Engineer: The target is an HTH gntR-type domain-containing protein. Its site spans the N-terminal stretch and a loop between two helices.

Target sequence: MSFDFLPDKPIYQQLIDRITGDLIRGALQPGEKLPSVREYAVEAGVNANTMQRVYKELEGMGITETKRGQGTFVTENAERLGQLREEKKAQLIDDFIRNIEALGFTEEEIAESMTRRRQP

Starting minibinder: GEEEIIEEIRRFFRYIVRNFGKFRSEEELFDEVRRFFRRMERRARREGLRRFARAIRKMARYFMDLNPERMRRTMLEAVQSEDFAAFVREFD

Folding the sequences together gives this model.
């Protein structure tokens, strides 16, 4: 059994996470042209309606821009891309904190563990 | 019960794979798949299997986002697996 997508998270969300991850790590550059909806849908193995939703949400987030007749491009707005990076980092931290609090860990003891991790 | 519904899903997957080339359009294929999963979800609810009905809804959503070729391949791999019930339970 092969699941490229996880069963318990909507596929369009997983695609958004992959594209934004590529932006954050630099695999997608400001101003870079994305594949067409149809091309990317084939590549990812999803229907066109799902990929259209992905592109619409990326544009709504302000990280892509559609130029009529030319396609969809990563924004050249460096400030917005910097915000995206910080937003994702904050989201990961929030998720982590919720998980550790659910098990009764304190932020203090986690901070101590994180300090130990950085020491060679 | 749950086992009977799982077997119905397996039988339906085999039917889709076997008849893949005979659908007149993507819309017809997706409509049939959607109707089947709705029927199974309703059946699970009538039998008091709330958690399982939710798993069926998640499965339906998953397959409805795929393209037809990927849907066919995923269904084929599932029916060829040694434990189809385990595949279904991954959506629970």
């Amino acid at each position: 059994m092969s699941f490229d997508f996880l069963p318990d998270k909507p596929i369009y969300q997983q695609l958004i996470d992959r594209i934004t991850g590529d932006l954050i790590r630099g695999a997608l550059q400001p101003g870079e042209k994305l594949p067409s909806v149809r091309e990317y849908a084939v590549e990812a193995g999803v229907n066109a309606n799902t990929m259209q939703r992905v592109y619409k949400e990326l544009e709504g987030m302000g990280i892509t821009e559609t130029k009529r007749g030319q396609g969809t491009f990563v924004t050249e707005n460096a400030e917005r891309l910097g915000q995206l990076r910080e937003e994702k980092k904050a989201q990961l931290i929030d998720d982590f904190i919720r998980n550790i609090e659910a098990l009764g860990f304190t932020e203090e003891e986690i901070a101590e563990s994180m300090t130990r991790r950085r020491q060679p | 019960g749950e086992e009977e519904i799982i077997e119905e899903i397996r039988r339906f997957f085999r039917y889709i794979v076997r008849n893949f080339g005979k659908f007149r359009s993507e819309e017809e294929l997706f409509d049939e798949v959607r109707r089947f999963f709705r029927r199974m979800e309703r059946r699970a609810r009538r039998e008091g299997l709330r958690r399982f009905a939710r798993a069926i809804r998640k499965m339906a959503r998953y397959f409805m986002d795929l393209n037809p070729e990927r849907m066919r391949r995923t269904m084929l791999e599932a029916v060829q697996s040694e434990d189809f019930a385990a595949f279904v339970r991954e959506f629970d």

Analyst: None of these binders has been made or tested, so every structure and outcome is a prediction. Initially, binder residues 64 to 67 form backbone hydrogen bonds with target G45, N47 and T50, while binder Y62, F87 and F91 cover the target's N-terminal stretch.

Engineer: True or false: R70L's replacement of arginine, together with a tyrosine at 91, written R70->L/F91->Y, would boost affinity.

Analyst: False; predicted affinity goes down. In helix 4, leucine keeps contact with target G45 but loses arginine's salt bridge to D4, packing against F5 and hydrogen bond to the A44 backbone. In helix 5, either ring meets target P7. The losses at 70 may be responsible, but neither edit is isolated.

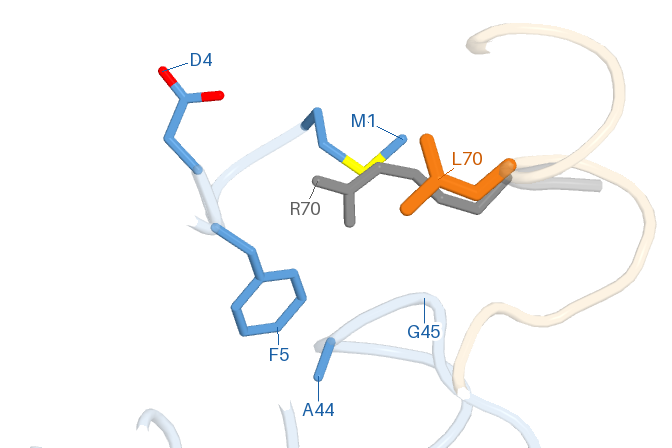
R70->L near target D4, F5, A44 and G45, with the old side chain gray, the new orange and target residues blue. Dashes in these pictures mark polar contacts in a single prediction; the discussion ignores those that don't recur across predictions.

Engineer: Is the interaction likely to be reinforced by N67->E/F91->Y?

Analyst: No, it is predicted to be undermined. Loop residue 67 keeps its backbone bond to target G45 and its packing against G45 and V46, and residue 91 still meets target P7. The contacts don't explain the decline.

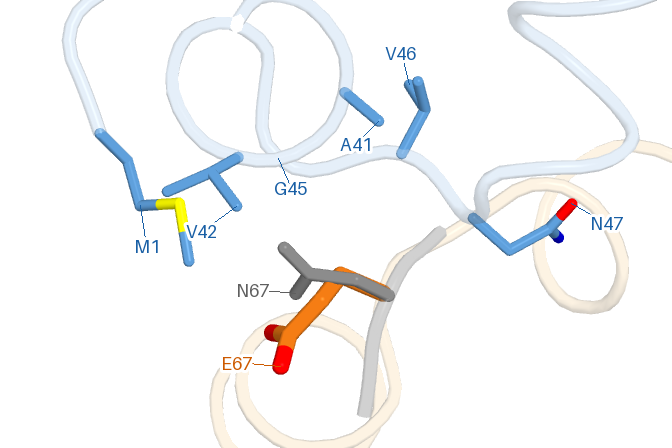
N67->E near target G45 and V46.

Engineer: Evaluate N67->Y: better binder, worse binder, or equivalent?

Analyst: A far worse binder, by prediction. Asparagine lies against target G45 and V46, whereas the variant cannot be placed reliably. Perhaps the ring fits that close approach poorly.

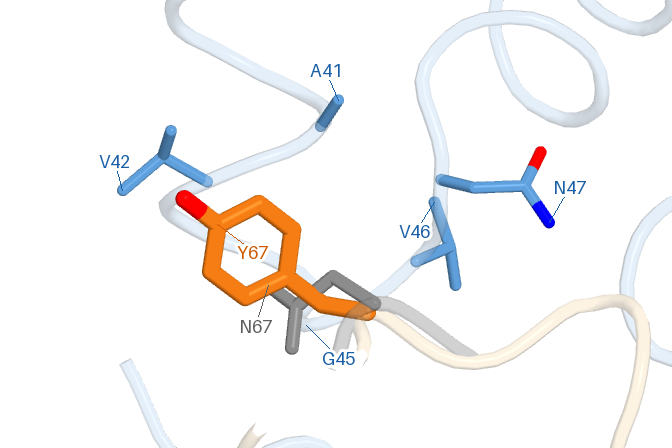
N67->Y near target G45, V46 and N47.

Engineer: Is M64->G/E90->A worth pursuing for binding?

Analyst: Yes, it is predicted to bind better and becomes the incumbent. Glycine in helix 3 keeps the backbone bond to target N47. In helix 5, alanine rests against target F3, which glutamate only grazed, and may suit that nonpolar ring better. Binder R73 gains a salt bridge to target D4, while binder R70 leaves target F5. Neither edit can take sole credit.

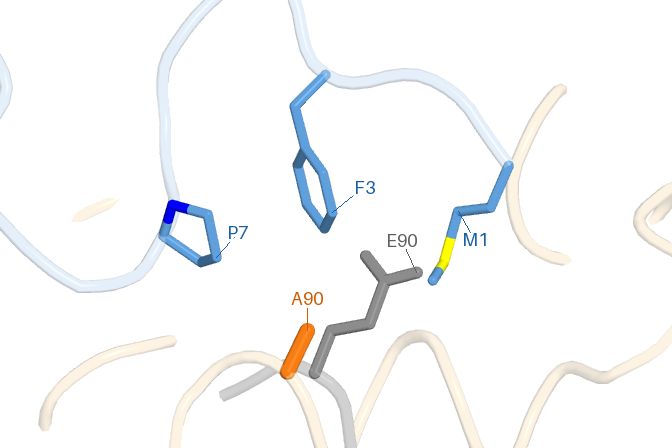
E90->A near target M1, F3 and P7.

Engineer: Tell me plainly whether F30->Y/D65->S/N67->S helps or harms binding.

Analyst: It harms predicted binding greatly, leaving no dependable pose. Binder F30, in helix 2, only skims target N47, but binder D65 and N67 hydrogen-bond to target T50, N47 and G45. The serines may support that segment poorly.

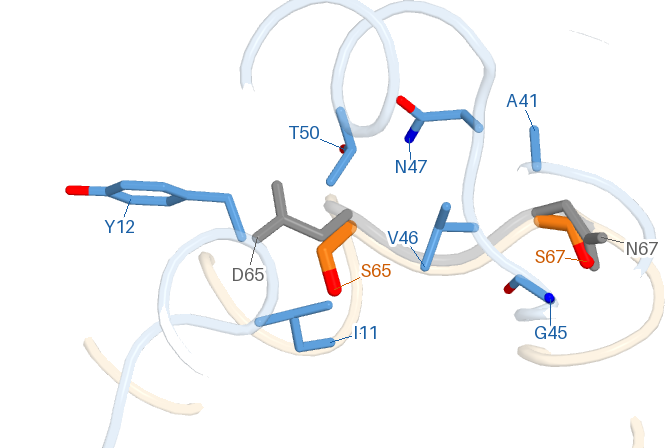
D65->S/N67->S laid onto the earlier design's pose, near target G45, N47 and T50.

Engineer: True or false: D65->R/F87->K would boost affinity.

Analyst: False; computed affinity falls sharply, with no trustworthy placement. In the incumbent, D65 in helix 3 meets target I11 and T50, and F87 in helix 5 covers target M1 and F3. Positive charges may be unwelcome on these largely nonpolar surfaces.

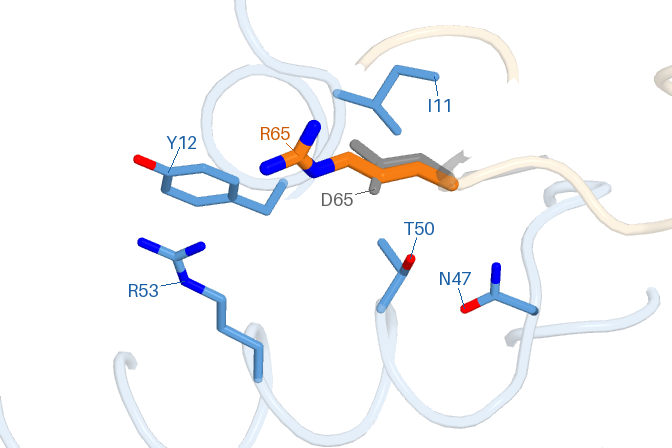
D65->R near target I11, N47 and T50.

Engineer: Is R70->N likely to reinforce the interaction?

Analyst: Yes, the modelled interaction is reinforced, and the edit is kept. Asparagine trades the salt bridge with target D4 for hydrogen bonds to D4 and the G45 backbone, although binder L66 loses target I11. A short, neutral amide seems well suited to this loop's backbone.

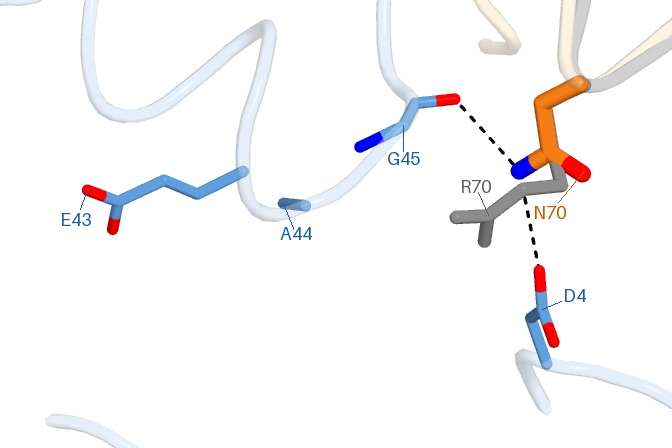
R70->N near target D4 and G45.

Engineer: Evaluate D65->M/F91->R: better, worse, or equivalent?

Analyst: Far worse in predicted binding. Methionine keeps the backbone bonds and reaches target Y12, but loses the side-chain bond to T50. Arginine retains target P7 but loses F3. Binder Y62 and F87 also lose target F3 and M1, respectively, suggesting a loosened hydrophobic cluster, and binder N70 loses its bond to target D4.

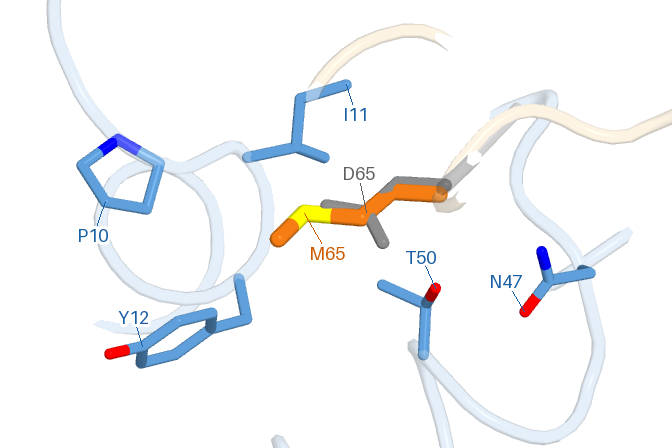
D65->M near target I11, Y12 and T50.

Engineer: Is F30->M worth pursuing?

Analyst: Not for binding; the prediction is about unchanged, so F30 stays. Phenylalanine only brushes target N47 and methionine makes no lasting contact, so there is apparently little to lose.

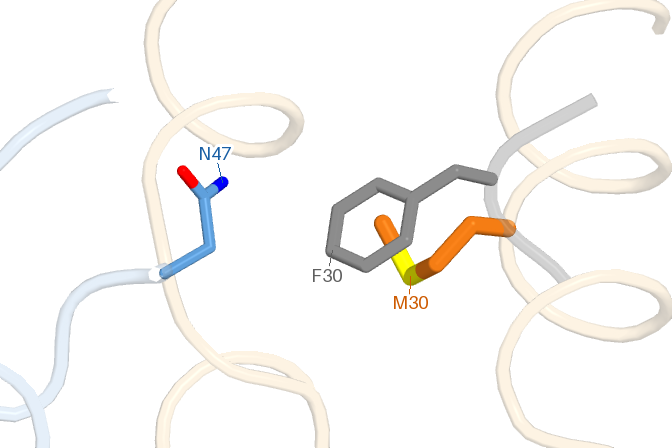
F30->M near target N47.

Engineer: Does D65->Y/A90->L help or harm?

Analyst: It harms predicted binding. Tyrosine adds packing against target P10 and Y12 but gives up the side-chain bond to T50. Leucine meets target F3 as alanine does. Extra packing may not repay the lost polar contact.

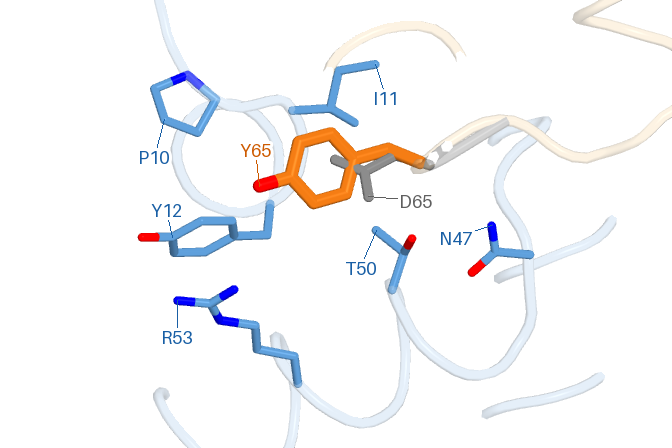
D65->Y near target P10, Y12 and T50.

Engineer: True or false: F87->I/A90->Q would raise affinity.

Analyst: False; expected affinity stays about level, and the incumbent stands. Isoleucine still covers target M1 and F3, and glutamine still meets F3, so position 87 seems not to require a ring.

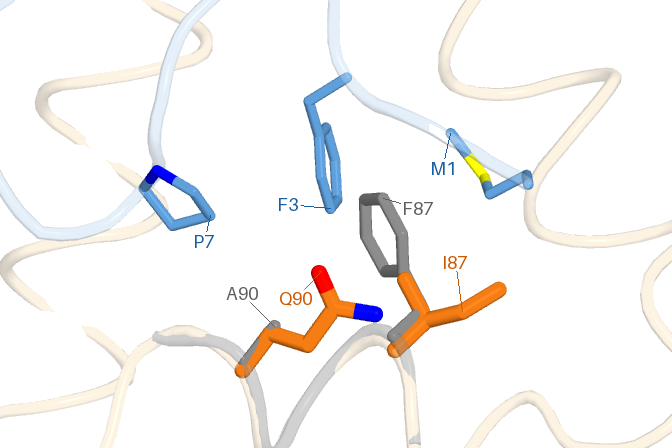
F87->I/A90->Q near target M1 and F3.

Engineer: Is the interaction likely to be reinforced by G64->S/N67->F/F87->I?

Analyst: No, it is predicted to be severely undermined. The edited residues keep their contacts, but binder L66 loses its backbone bond to target N47, and binder N70 its bonds to target D4 and G45. Since I87 was tolerated earlier, position 64 or 67 probably disturbs the loop.

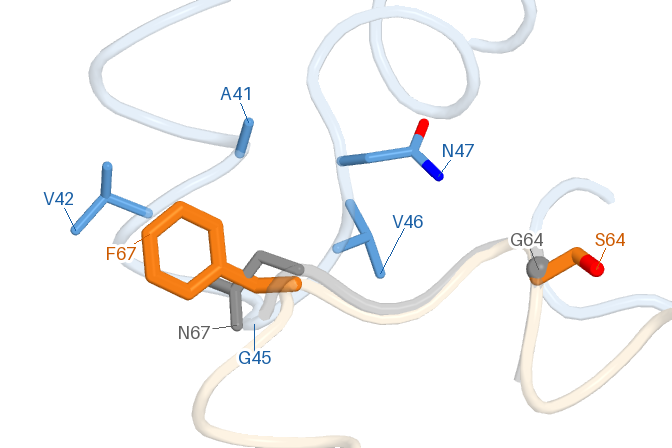
G64->S/N67->F near target G45, V46 and N47.

Engineer: Evaluate Y62->I/L66->S: better, worse, or equivalent?

Analyst: Far worse by prediction, with no reliable pose. In helix 3, binder Y62 covers target F3, F5, P7 and I11 and hydrogen-bonds to the F5 backbone, which isoleucine's side chain cannot do. Loop residue 66, whose backbone bonds to target N47, may share the blame.

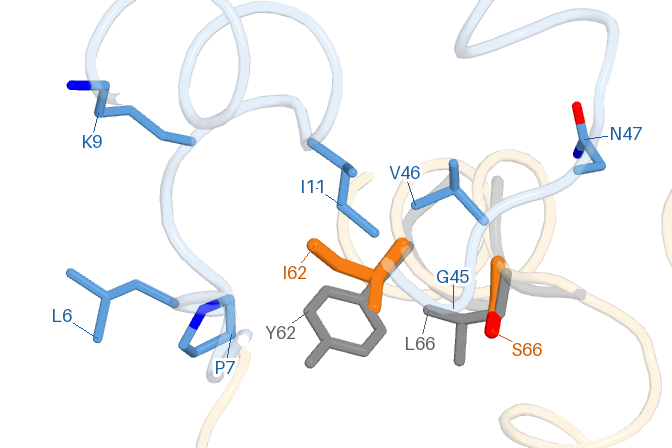
Y62->I/L66->S near target P7, I11 and N47.

Engineer: Is F30->Y/D65->E/E77->R worth pursuing?

Analyst: Yes, modelled binding improves, and all three edits carry forward. Tyrosine gains a hydrogen bond to target N47. Glutamate, one carbon longer than aspartate, exchanges the side-chain bond to target T50 for one to the I11 backbone. Residue 77, in helix 4, hardly reaches target S2 either way. Binder R61 and L66 also gain packing against target P10 and I11, respectively. The individual contributions are unresolved.

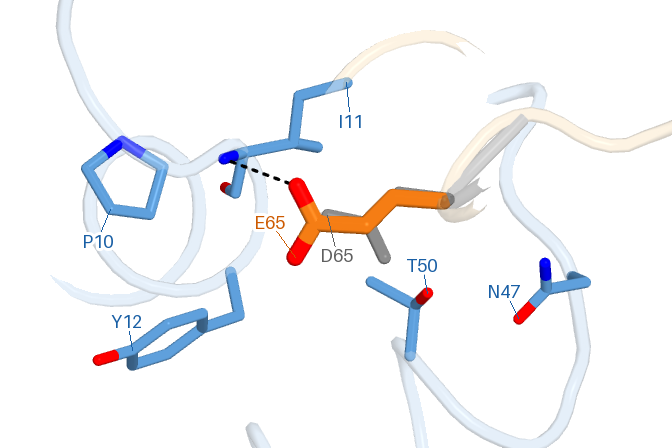
D65->E near target I11, N47 and T50.

Engineer: Tell me plainly whether N70->E/A86->I helps or harms.

Analyst: It harms computed binding. Glutamate loses the bond to the target G45 backbone and sits near target D4, where like charges probably repel. Residue 86, in helix 5, loses only a glancing contact with target M1.

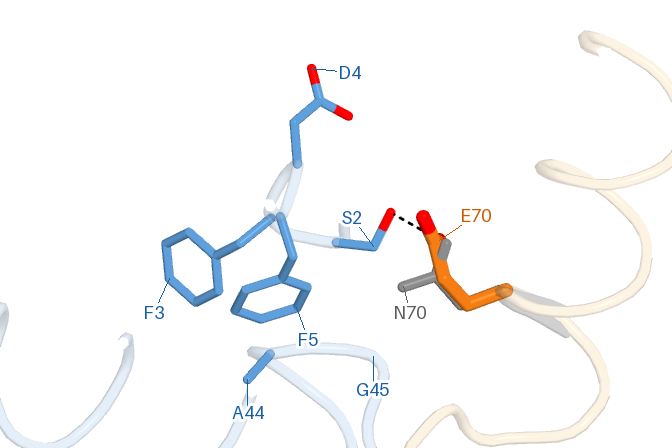
N70->E near target D4 and G45.

Engineer: True or false: L66->N/F87->H would boost affinity.

Analyst: False; predicted affinity drops steeply. Asparagine loses leucine's packing against target F5 and I11 and the backbone bond to N47. Histidine lets go of target M1 and F3, and binder A90 and F91 lose F3 too. Both replacements seem too polar for these patches.

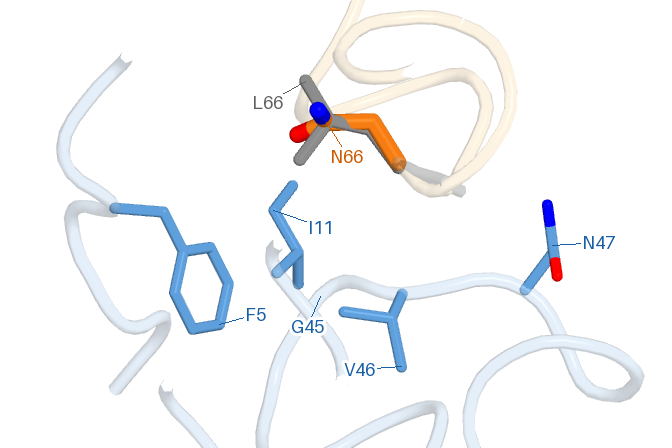
L66->N near target F5, I11 and N47.

Engineer: Would E65->D/N67->F reinforce the interaction?

Analyst: No, the modelled interaction is much weaker. Aspartate regains the side-chain bond to target T50 but loses the bond to the I11 backbone. Phenylalanine keeps asparagine's contacts, yet binder Y30 and L66 lose their bonds to target N47. Again, a ring at 67 may unsettle its neighbors.

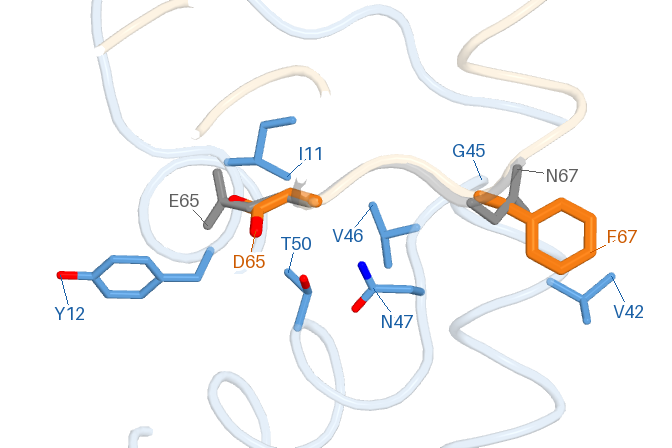
E65->D/N67->F near target I11, G45, N47 and T50.

Engineer: Evaluate N70->R/D83->L/F87->M: better, worse, or equivalent?

Analyst: It is predicted to bind far worse. Arginine swaps the bond to the target G45 backbone for one to A44 and touches F5. Methionine loses target M1 and F3 despite being hydrophobic, and loop residue 83 has no stable contact either way. Binder Y30 and L66 lose their bonds to target N47, so the damage appears widespread.

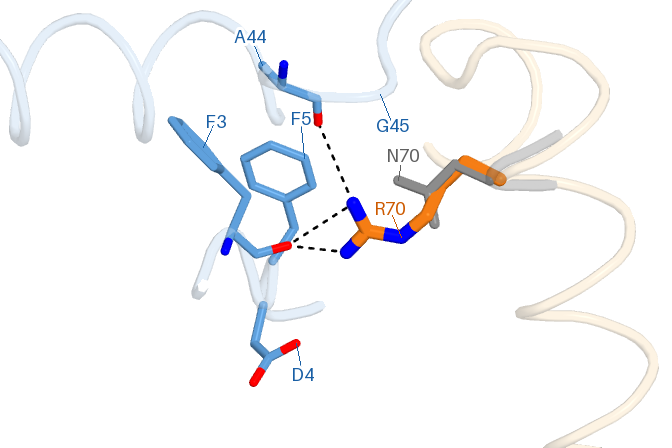
N70->R near target F5, A44 and G45.

Engineer: Is A90->Y/F91->L worth pursuing?

Analyst: No, expected binding is much worse. Both new side chains meet target P7, but both positions lose target F3. Uncovering that ring plausibly accounts for the drop.

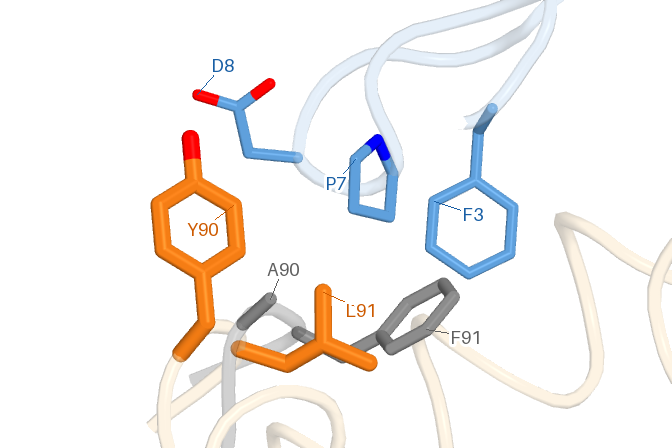
A90->Y/F91->L near target F3 and P7.

Engineer: Which design is best overall?

Analyst: The one carrying F30->Y/M64->G/D65->E/R70->N/E77->R/E90->A. It is predicted to bind far better than the start, with a confidently modelled interface.

Final sequence: GEEEIIEEIRRFFRYIVRNFGKFRSEEELYDEVRRFFRRMERRARREGLRRFARAIRKMARYFGELNPENMRRTMLRAVQSEDFAAFVRAFD

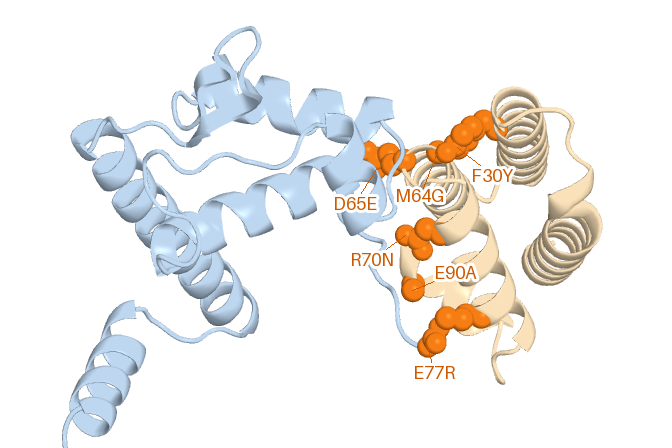
The final complex, with the target pale blue, the binder pale orange and side chains differing from the start as orange spheres.

Engineer: What does this target want from a binder?

Analyst: The predictions favor backbone hydrogen bonds from binder residues 64 to 67 to target G45, N47 and T50, supported by asparagines at 67 and 70. Glutamate at 65 and tyrosine at 30, favored together, bond to target I11 and N47, and binder R73 pairs with target D4. The target's nonpolar N-terminal stretch is best covered by tyrosine at 62, leucine at 66, phenylalanine or isoleucine at 87, alanine or glutamine at 90 and phenylalanine at 91.

They disfavor rings at 67, charge at 70, nonacidic residues at 65, polar residues at 66 or 87, and pulling positions 90 and 91 off target F3. Most of these preferences come from combined edits; those for asparagine over arginine at 70 and over tyrosine at 67 are shown in isolation.